# Mutating a helical minibinder against a Kutzneria monooxygenase

The starting design was a 64-residue minibinder that laid two helices against an antibiotic biosynthesis monooxygenase from Kutzneria.

Target sequence: MAATEIRQPCEAPAGPRTLLRRRSHTTRRHSFGATCNDSPVILTIAEIRVRAGCGDAFVAASRGAIEHILSSPGCRSAKLTRSLEDPCRYLVITEWDSLESHTQQFYYSEHLVNWRSAVSEFFDDPPMVEHVSEVLDARGEL

Starting binder: MSVRERAIRRMYIIINAFEDFALEYVREMKRRGASPEELEEFRRYAKEVRDALKSILRIIKELQ

The two are predicted to dock like this:
């Protein structure tokens, strides 16, 4: 999927923020309506394969640059993970108020330009992107 | 929306689309058996184009 980063921005809209507060609030989501309007959280999962030998540099560049994603309107969180099974494989996992916040606002924004400017030289392949709507959010109590 | 604001938004689209193209075509070059030297040359030129586009964007943003 060569155009995966494009696909993130090109996918369609939209869930409300109030349903995305974690531990304190929404234990029940709208169980009706299978579209993103019945989920408080839209997650974007971007798989990034990094060129051999570039992992440390990619992580270092991402440390400063991930703020560009987080600062985009409608973004609630951003994390970078590295596969334990395949050290060249990373996932950028982000939470959004709505699908449109990611697919429209972020894609057409300076935030995406700045993120890619910092990190895209390290990509071995086009990122693969999936948007998912949170169905259940069960948390262990500590 | 002003002409300037529209131009800036279009430049974001152009830059991001070019990046998508460049990454996708590197994958296609690999599939076609491009040498490491050919891949690095393409990546180098792709970076130069992206840098030039960003420079144009900067000029647009800095002019009145």
């Amino acid at each position: 999927m060569a155009a995966t980063e494009i696909r993130q921005p090109c996918e369609a809209p939209a869930g409300p923020r109030t349903l995305l507060r974690r531990r304190s609030h929404t234990t029940r989501r709208h169980s009706f309506g299978a579209t993103c309007n019945d989920s408080p959280v839209i997650l974007t999962i971007a798989e990034i394969r990094v060129r051999a030998g570039c992992g440390d540099a990619f992580v270092a560049a991402s440390r400063g640059a991930i703020e560009h994603i987080l600062s985009s309107p409608g973004c609630r969180s951003a994390k970078l993970t590295r596969s334990l099974e395949d050290p060249c494989r990373y996932l950028v996992i982000t939470e959004w108020d709505s699908l449109e916040s990611h697919t429209q606002q972020f894609y057409y924004s300076e935030h995406l330009v700045n993120w890619r400017s910092a990190v895209s030289e390290f990509f071995d392949d086009p990122p693969m992107v999936e948007h998912v709507s949170e169905v259940l959010d069960a948390r262990g109590e500590l | 929306m002003s002409v300037r604001e529209r131009a800036i938004r279009r430049m974001y689209i152009i830059i991001n689309a070019f990046e998508d193209f460049a990454l996708e075509y590197v994958r296609e070059m690999k599939r076609r058996g491009a040498s490491p030297e050919e891949l690095e040359e393409f990546r180098r030129y792709a970076k130069e184009v992206r840098d030039a586009l960003k420079s144009i964007l900067r000029i647009i943003k800095e002019l009145q």

Binder helix 1 made most of the contacts. Its Tyr12, Ile13, Ile15 and Asn16 sat against the target stretch from Tyr107 to Val113, and its Glu19 and Asp20 met target Arg116. Farther along, binder Leu23, Arg27 and Lys30 followed the target loop from Phe123 to Pro126. Helix 2 added mostly polar contacts with target Arg51, Glu110, Ser117, Ser120 and Asp124.

All structures and outcomes here were computed, not measured in experiments. Each step mutated the best design so far and was compared with it.

## Step 1: Leu23Trp

Leu23Trp was predicted to weaken binding. The tryptophan kept leucine's packing on target Phe123 and Pro126 and also reached Asp125. Elsewhere, binder Glu19 lost its hydrogen bond to target Ser120, and binder Glu40 its salt bridge with target Arg51. The bulky ring may have disturbed the wider fit, and leucine stayed.

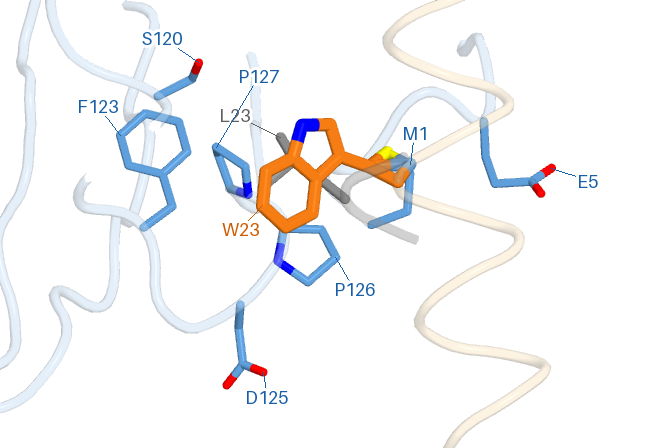
Leu23Trp near target Phe123, Asp125 and Pro126, with the old side chain gray, the new one orange and target residues blue. Only one of the repeated predictions is pictured each time, with dashes for its possible hydrogen bonds; the text follows the consensus of the predictions, so the two can differ.

## Step 2: Asp20Glu/Lys30Gly

Computed binding fell sharply with Asp20Glu/Lys30Gly, and the pair was dropped. Asp20 had formed a salt bridge with target Arg116, and Lys30 with target Asp124 and Asp125. Glutamate lengthened one charged side chain, while glycine removed the other and tends to destabilize helices. The variant could not be placed reliably, and either mutation could have been responsible.

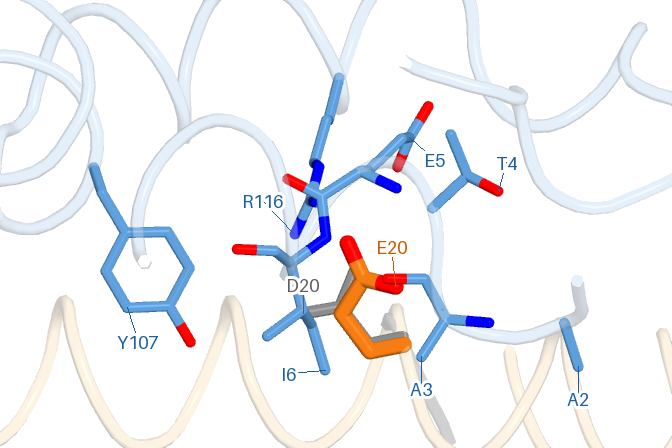
Asp20Glu near target Tyr107 and Arg116, with the variant laid onto the earlier pose.

## Step 3: Glu24Phe

With Glu24Phe, computed binding went down. Glutamate and phenylalanine both only grazed target Pro126, so the ring found no real packing. The binder also shifted on the target, which this local contact did not explain. Glu24 was retained.

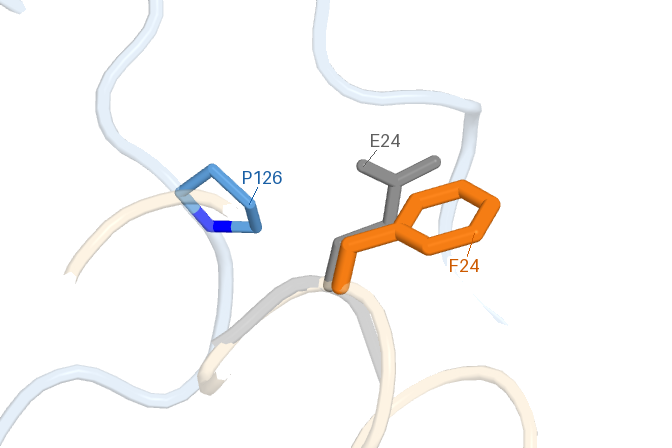
Glu24Phe beside target Pro126, with the old binder laid onto the new pose.

## Step 4: Arg27Lys/Arg50Val

Arg27Lys/Arg50Val was predicted to weaken binding greatly and was discarded. Arg27 had rested on target Pro126, and Arg50, in helix 2, had hydrogen-bonded to target Ser120. A valine side chain cannot make that bond, but with two mutations and no trustworthy model of the complex, the cause remained open.

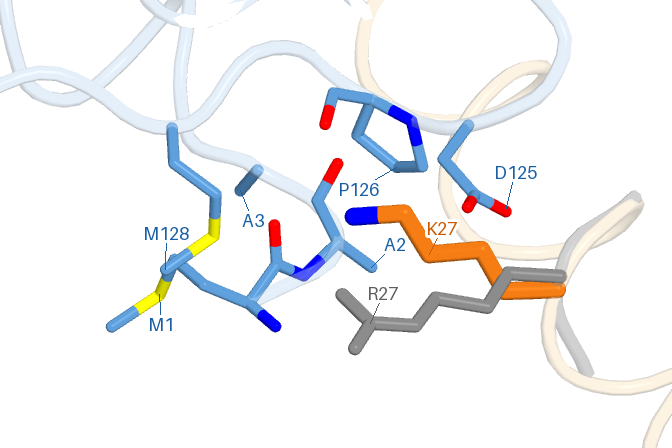
Arg27Lys near target Asp125 and Pro126, with the variant laid onto the earlier pose.

## Step 5: Tyr12Ile

Tyr12Ile was predicted to strengthen binding and gave a new best design. Tyrosine had packed on target Tyr108, Ser109, Glu110 and Val113, with a hydrogen bond to Glu110. Isoleucine packed only on Ser109 and Glu110, while binder Lys54 gained packing on target Ser117. Despite touching less, the smaller side chain may have let the helices settle more comfortably.

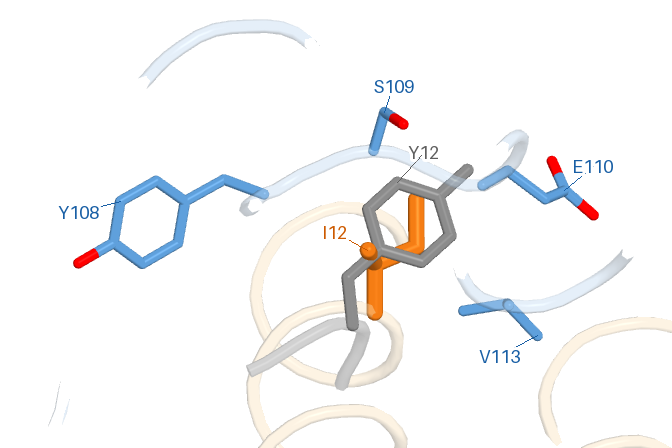
Tyr12Ile against target Tyr108, Ser109, Glu110 and Val113.

## Step 6: Ile12Val/Asp20Ser

Computed binding declined with Ile12Val/Asp20Ser, so neither was kept. Valine preserved the packing on target Ser109 and Glu110, but serine replaced the salt bridge to target Arg116 with a hydrogen bond. The lost charge pairing was the likelier cause, though this step could not separate the mutations.

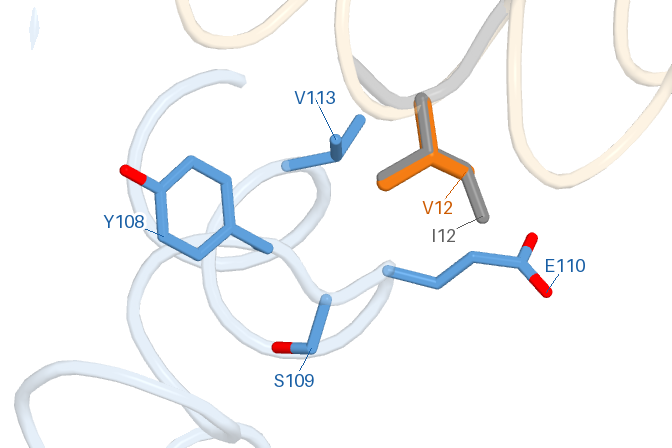
Ile12Val beside target Tyr108, Ser109, Glu110 and Val113.

## Step 7: Asn16Phe

Asn16Phe brought a large drop in predicted binding. The asparagine had hydrogen-bonded to the backbone of target Tyr107 and Ser109 and packed on Leu112, while its own backbone bonded to target Arg116. Phenylalanine has no amide to satisfy the target backbone and was probably too large for the space. No dependable pose emerged, and Asn16 stayed.

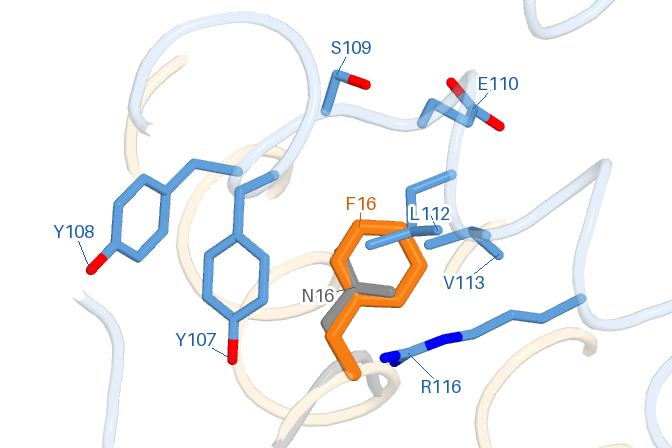
Asn16Phe among target Tyr107, Ser109, Leu112 and Arg116, with the variant laid onto the earlier pose.

## Step 8: Leu23Trp/Glu24Asp

Leu23Trp/Glu24Asp lowered computed binding and was set aside. Tryptophan again added target Asp125 to its contacts with Phe123 and Pro126. Aspartate exchanged a faint touch on Pro126 for a salt bridge with target Arg7. Given step 1, the tryptophan was the natural suspect, and the new charge pair did not rescue the variant.

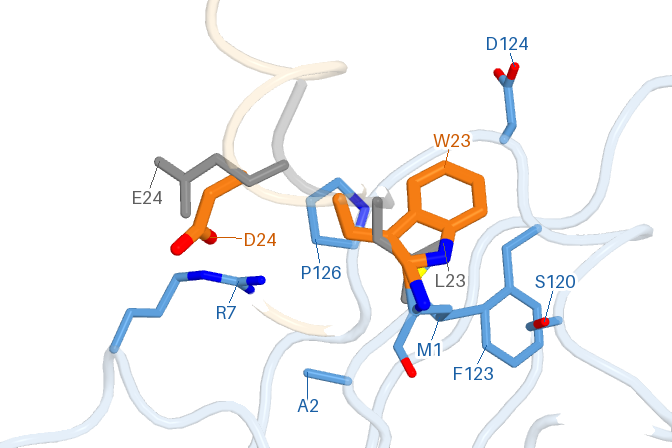
Leu23Trp/Glu24Asp near target Arg7, Phe123 and Pro126.

## Step 9: Ile13Thr/Ala17Lys

Computed binding went up with Ile13Thr/Ala17Lys, and both joined Ile12 in the best design so far. Ile13 had by now only brushed target Tyr108, whereas threonine packed against it. Ala17 had lacked a steady contact, and the longer lysine just reached target Tyr107. A closer fit along these tyrosines may have helped, but neither mutation was tested alone.

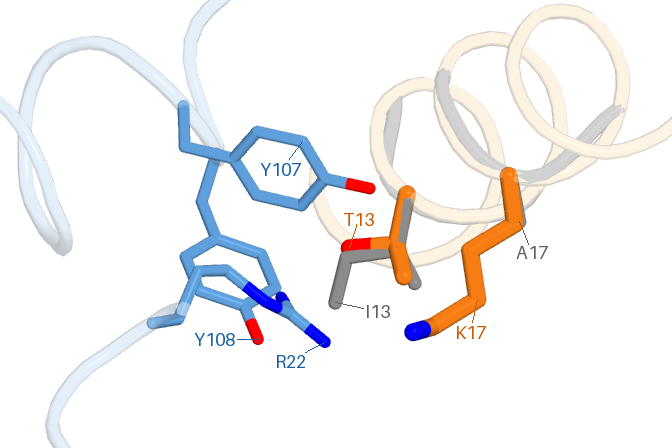
Ile13Thr/Ala17Lys beside target Tyr107 and Tyr108, with the old binder laid onto the new pose.

## Step 10: Arg50Lys

Arg50Lys was predicted to strengthen binding further and was carried forward. In the best design so far, Arg50 had only skimmed target Ser117 and Ser120. Lysine kept the positive charge and skimmed Ser120 alone, while binder Lys54 lost its packing on Ser117. These contacts did not explain the gain.

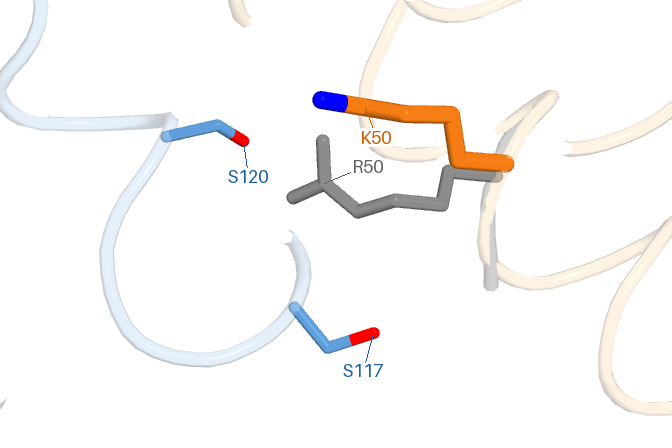
Arg50Lys near target Ser117 and Ser120.

## Step 11: Arg9Gln

Arg9Gln left computed binding about the same and was not adopted. Arginine had made no lasting target contact, whereas glutamine hydrogen-bonded to the backbone of target Tyr108. Binder Lys54 meanwhile stopped packing on target Val113, so the gain and loss may have offset each other.

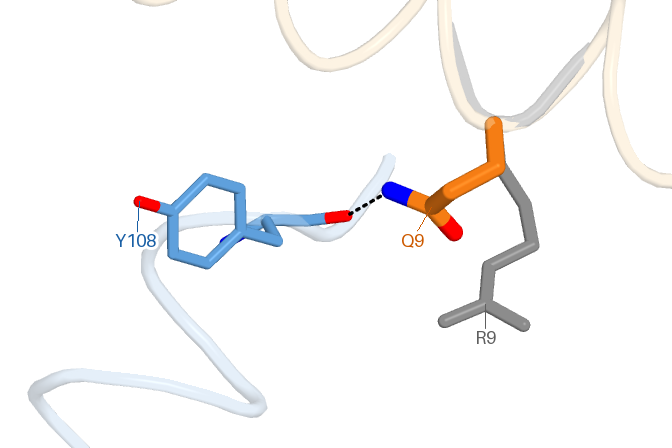
Arg9Gln beside target Tyr108.

## Step 12: Glu19Asp/Arg43Met

Predicted binding dropped steeply with Glu19Asp/Arg43Met, and the pair was rejected. Aspartate kept the hydrogen bond to target Ser120 and traded packing on target Arg116 for a salt bridge. Arg43 had packed on target Arg51 despite their like charges, but methionine made no steady contact.

Helix 1 also rearranged its contacts. Binder Arg9 and Ile12 gained packing on target Tyr108, and Arg9 bonded to target Gln104. Binder Ile12, Thr13 and Ile15 lost their packing on target Glu110, Tyr108 and Val113, respectively. Either mutation could have caused this.

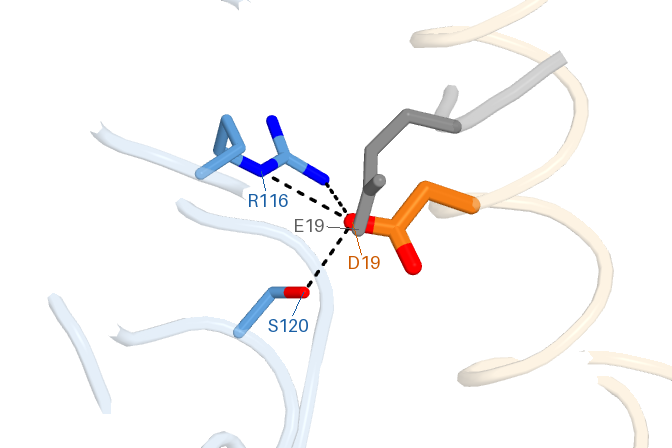
Glu19Asp beside target Arg116 and Ser120.

## Step 13: Arg9Gln/Arg27Tyr

Arg9Gln/Arg27Tyr made little difference to predicted binding. Glutamine again bonded to the backbone of target Tyr108. Tyrosine kept arginine's packing on target Pro126 and extended it to target Arg7 and Asp125. The added contacts brought no evident benefit, and both binder arginines stayed.

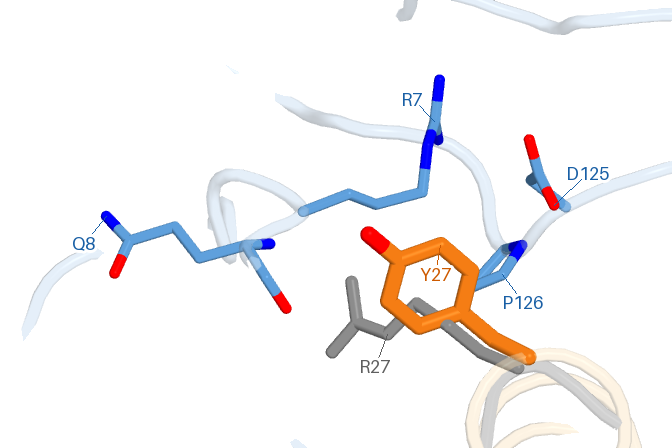
Arg27Tyr near target Arg7, Asp125 and Pro126, with the old binder laid onto the new pose.

## Step 14: Arg43Tyr

On its own, Arg43Tyr was predicted to weaken binding severely, so it was not kept. Tyrosine gave up the packing on target Arg51 and only grazed target Phe123, while binder Glu24 lost its packing on target Pro126.

As in step 12, removing an apparent charge repulsion accompanied a large loss. Arginines can stack on one another, and nearby acids, such as binder Glu40 and target Asp124, may have made a positive charge useful here.

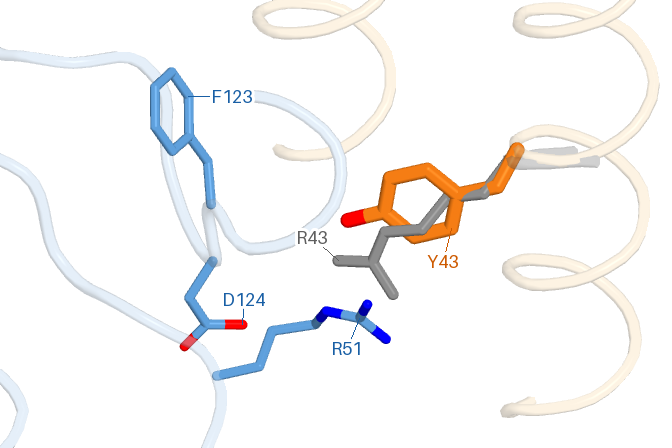
Arg43Tyr near target Arg51, Phe123 and Asp124.

## Step 15: Arg27Tyr

Computed binding held roughly steady with Arg27Tyr alone. The ring packed on target Asp125 as well as Pro126, while binder Glu24 lost its packing on Pro126. Either a ring or arginine's long chain could apparently cover the proline, and Arg27 remained.

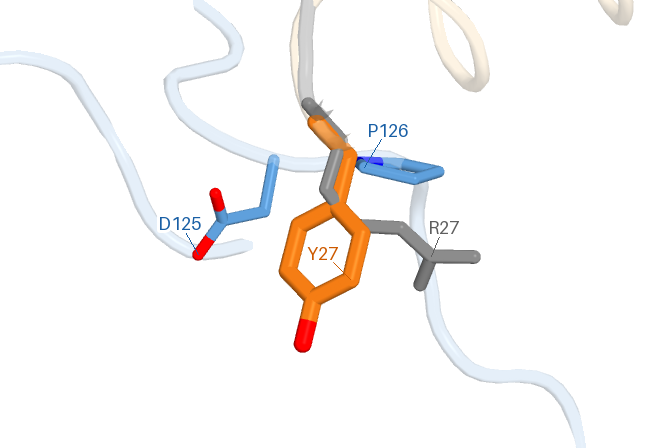
Arg27Tyr against target Asp125 and Pro126.

## Step 16: Glu24Val

Glu24Val had no clear effect on predicted binding and was left out. Glutamate had packed on target Pro126, whereas valine made only glancing contact with target Thr4 and Pro126. Binder Ile12 and Lys17 gained packing on target Tyr108 and Tyr107, respectively. The acid at position 24 therefore seemed dispensable.

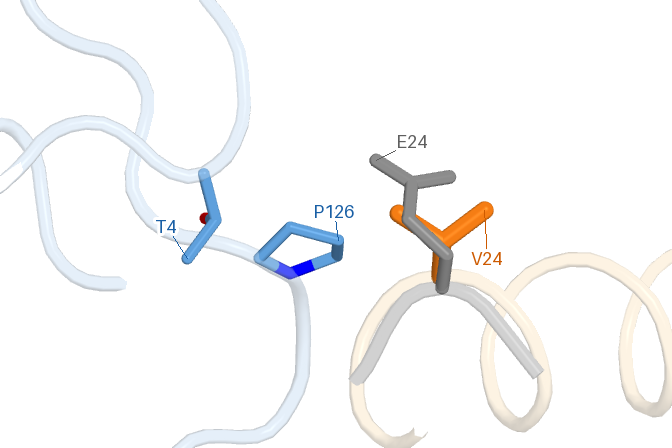
Glu24Val near target Thr4 and Pro126.

## Step 17: Ile12Val

With Ile12Val alone, computed binding was essentially unchanged, and isoleucine stayed. Valine maintained the packing on target Ser109 and Glu110 and added Tyr108. This pointed to Asp20Ser as the cause of the decline in step 6, although the background design had since changed.

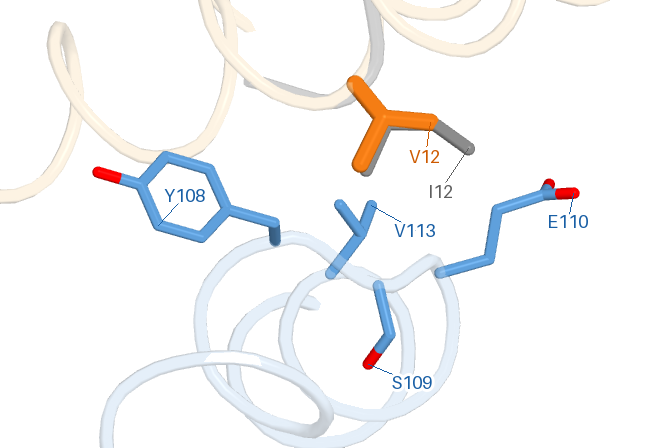
Ile12Val beside target Tyr108, Ser109, Glu110 and Val113, with the old binder laid onto the new pose.

## The final design

The best design overall came from step 10 and carried Tyr12Ile/Ile13Thr/Ala17Lys/Arg50Lys. It was predicted to bind much more strongly than the starting design, with a confidently modelled interface.

Final binder: MSVRERAIRRMITIINKFEDFALEYVREMKRRGASPEELEEFRRYAKEVKDALKSILRIIKELQ

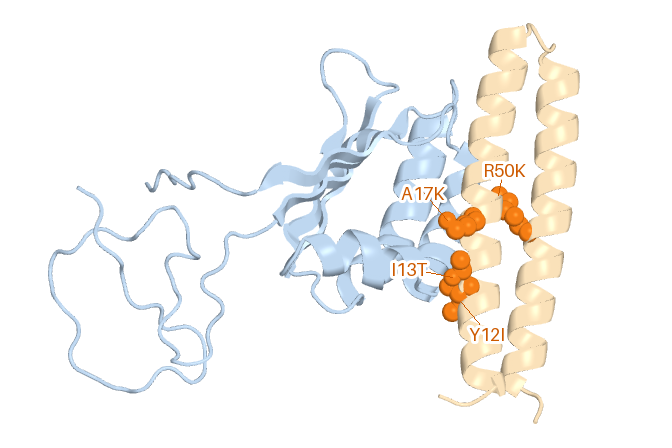
The final complex, with the target pale blue, the binder pale orange and the side chains that differ from the start as orange spheres.

## What this target wants from a binder

Along target Tyr107 to Val113, the predictions favored a compact, branched side chain at binder position 12, either isoleucine or valine, and Thr13 together with Lys17. They also favored keeping Asn16, whose small amide bonded to the target backbone. Binder Ile15 covered target Val113 but was never varied.

At target Arg116 and Ser120, the favored designs kept binder Glu19 and Asp20, although these acids were only ever mutated in pairs with other positions. On the target's Phe123 to Pro126 loop, the predictions preferred leucine at binder position 23 and tolerated arginine or tyrosine at 27. Binder Lys30, also never mutated alone, complemented the loop's aspartates.

In helix 2, the predictions favored keeping Arg43 beside target Arg51 and using lysine at position 50. Binder Glu40, Lys54 and Lys61 supplied further, untested polar contacts with target Arg51, Ser117 and Glu110, respectively.

The predictions argued against large aromatic residues at binder positions 12, 16, 23, 24 and 43. Extra contacts were a poor guide by themselves, since several variants touched more of the target with no gain in computed binding.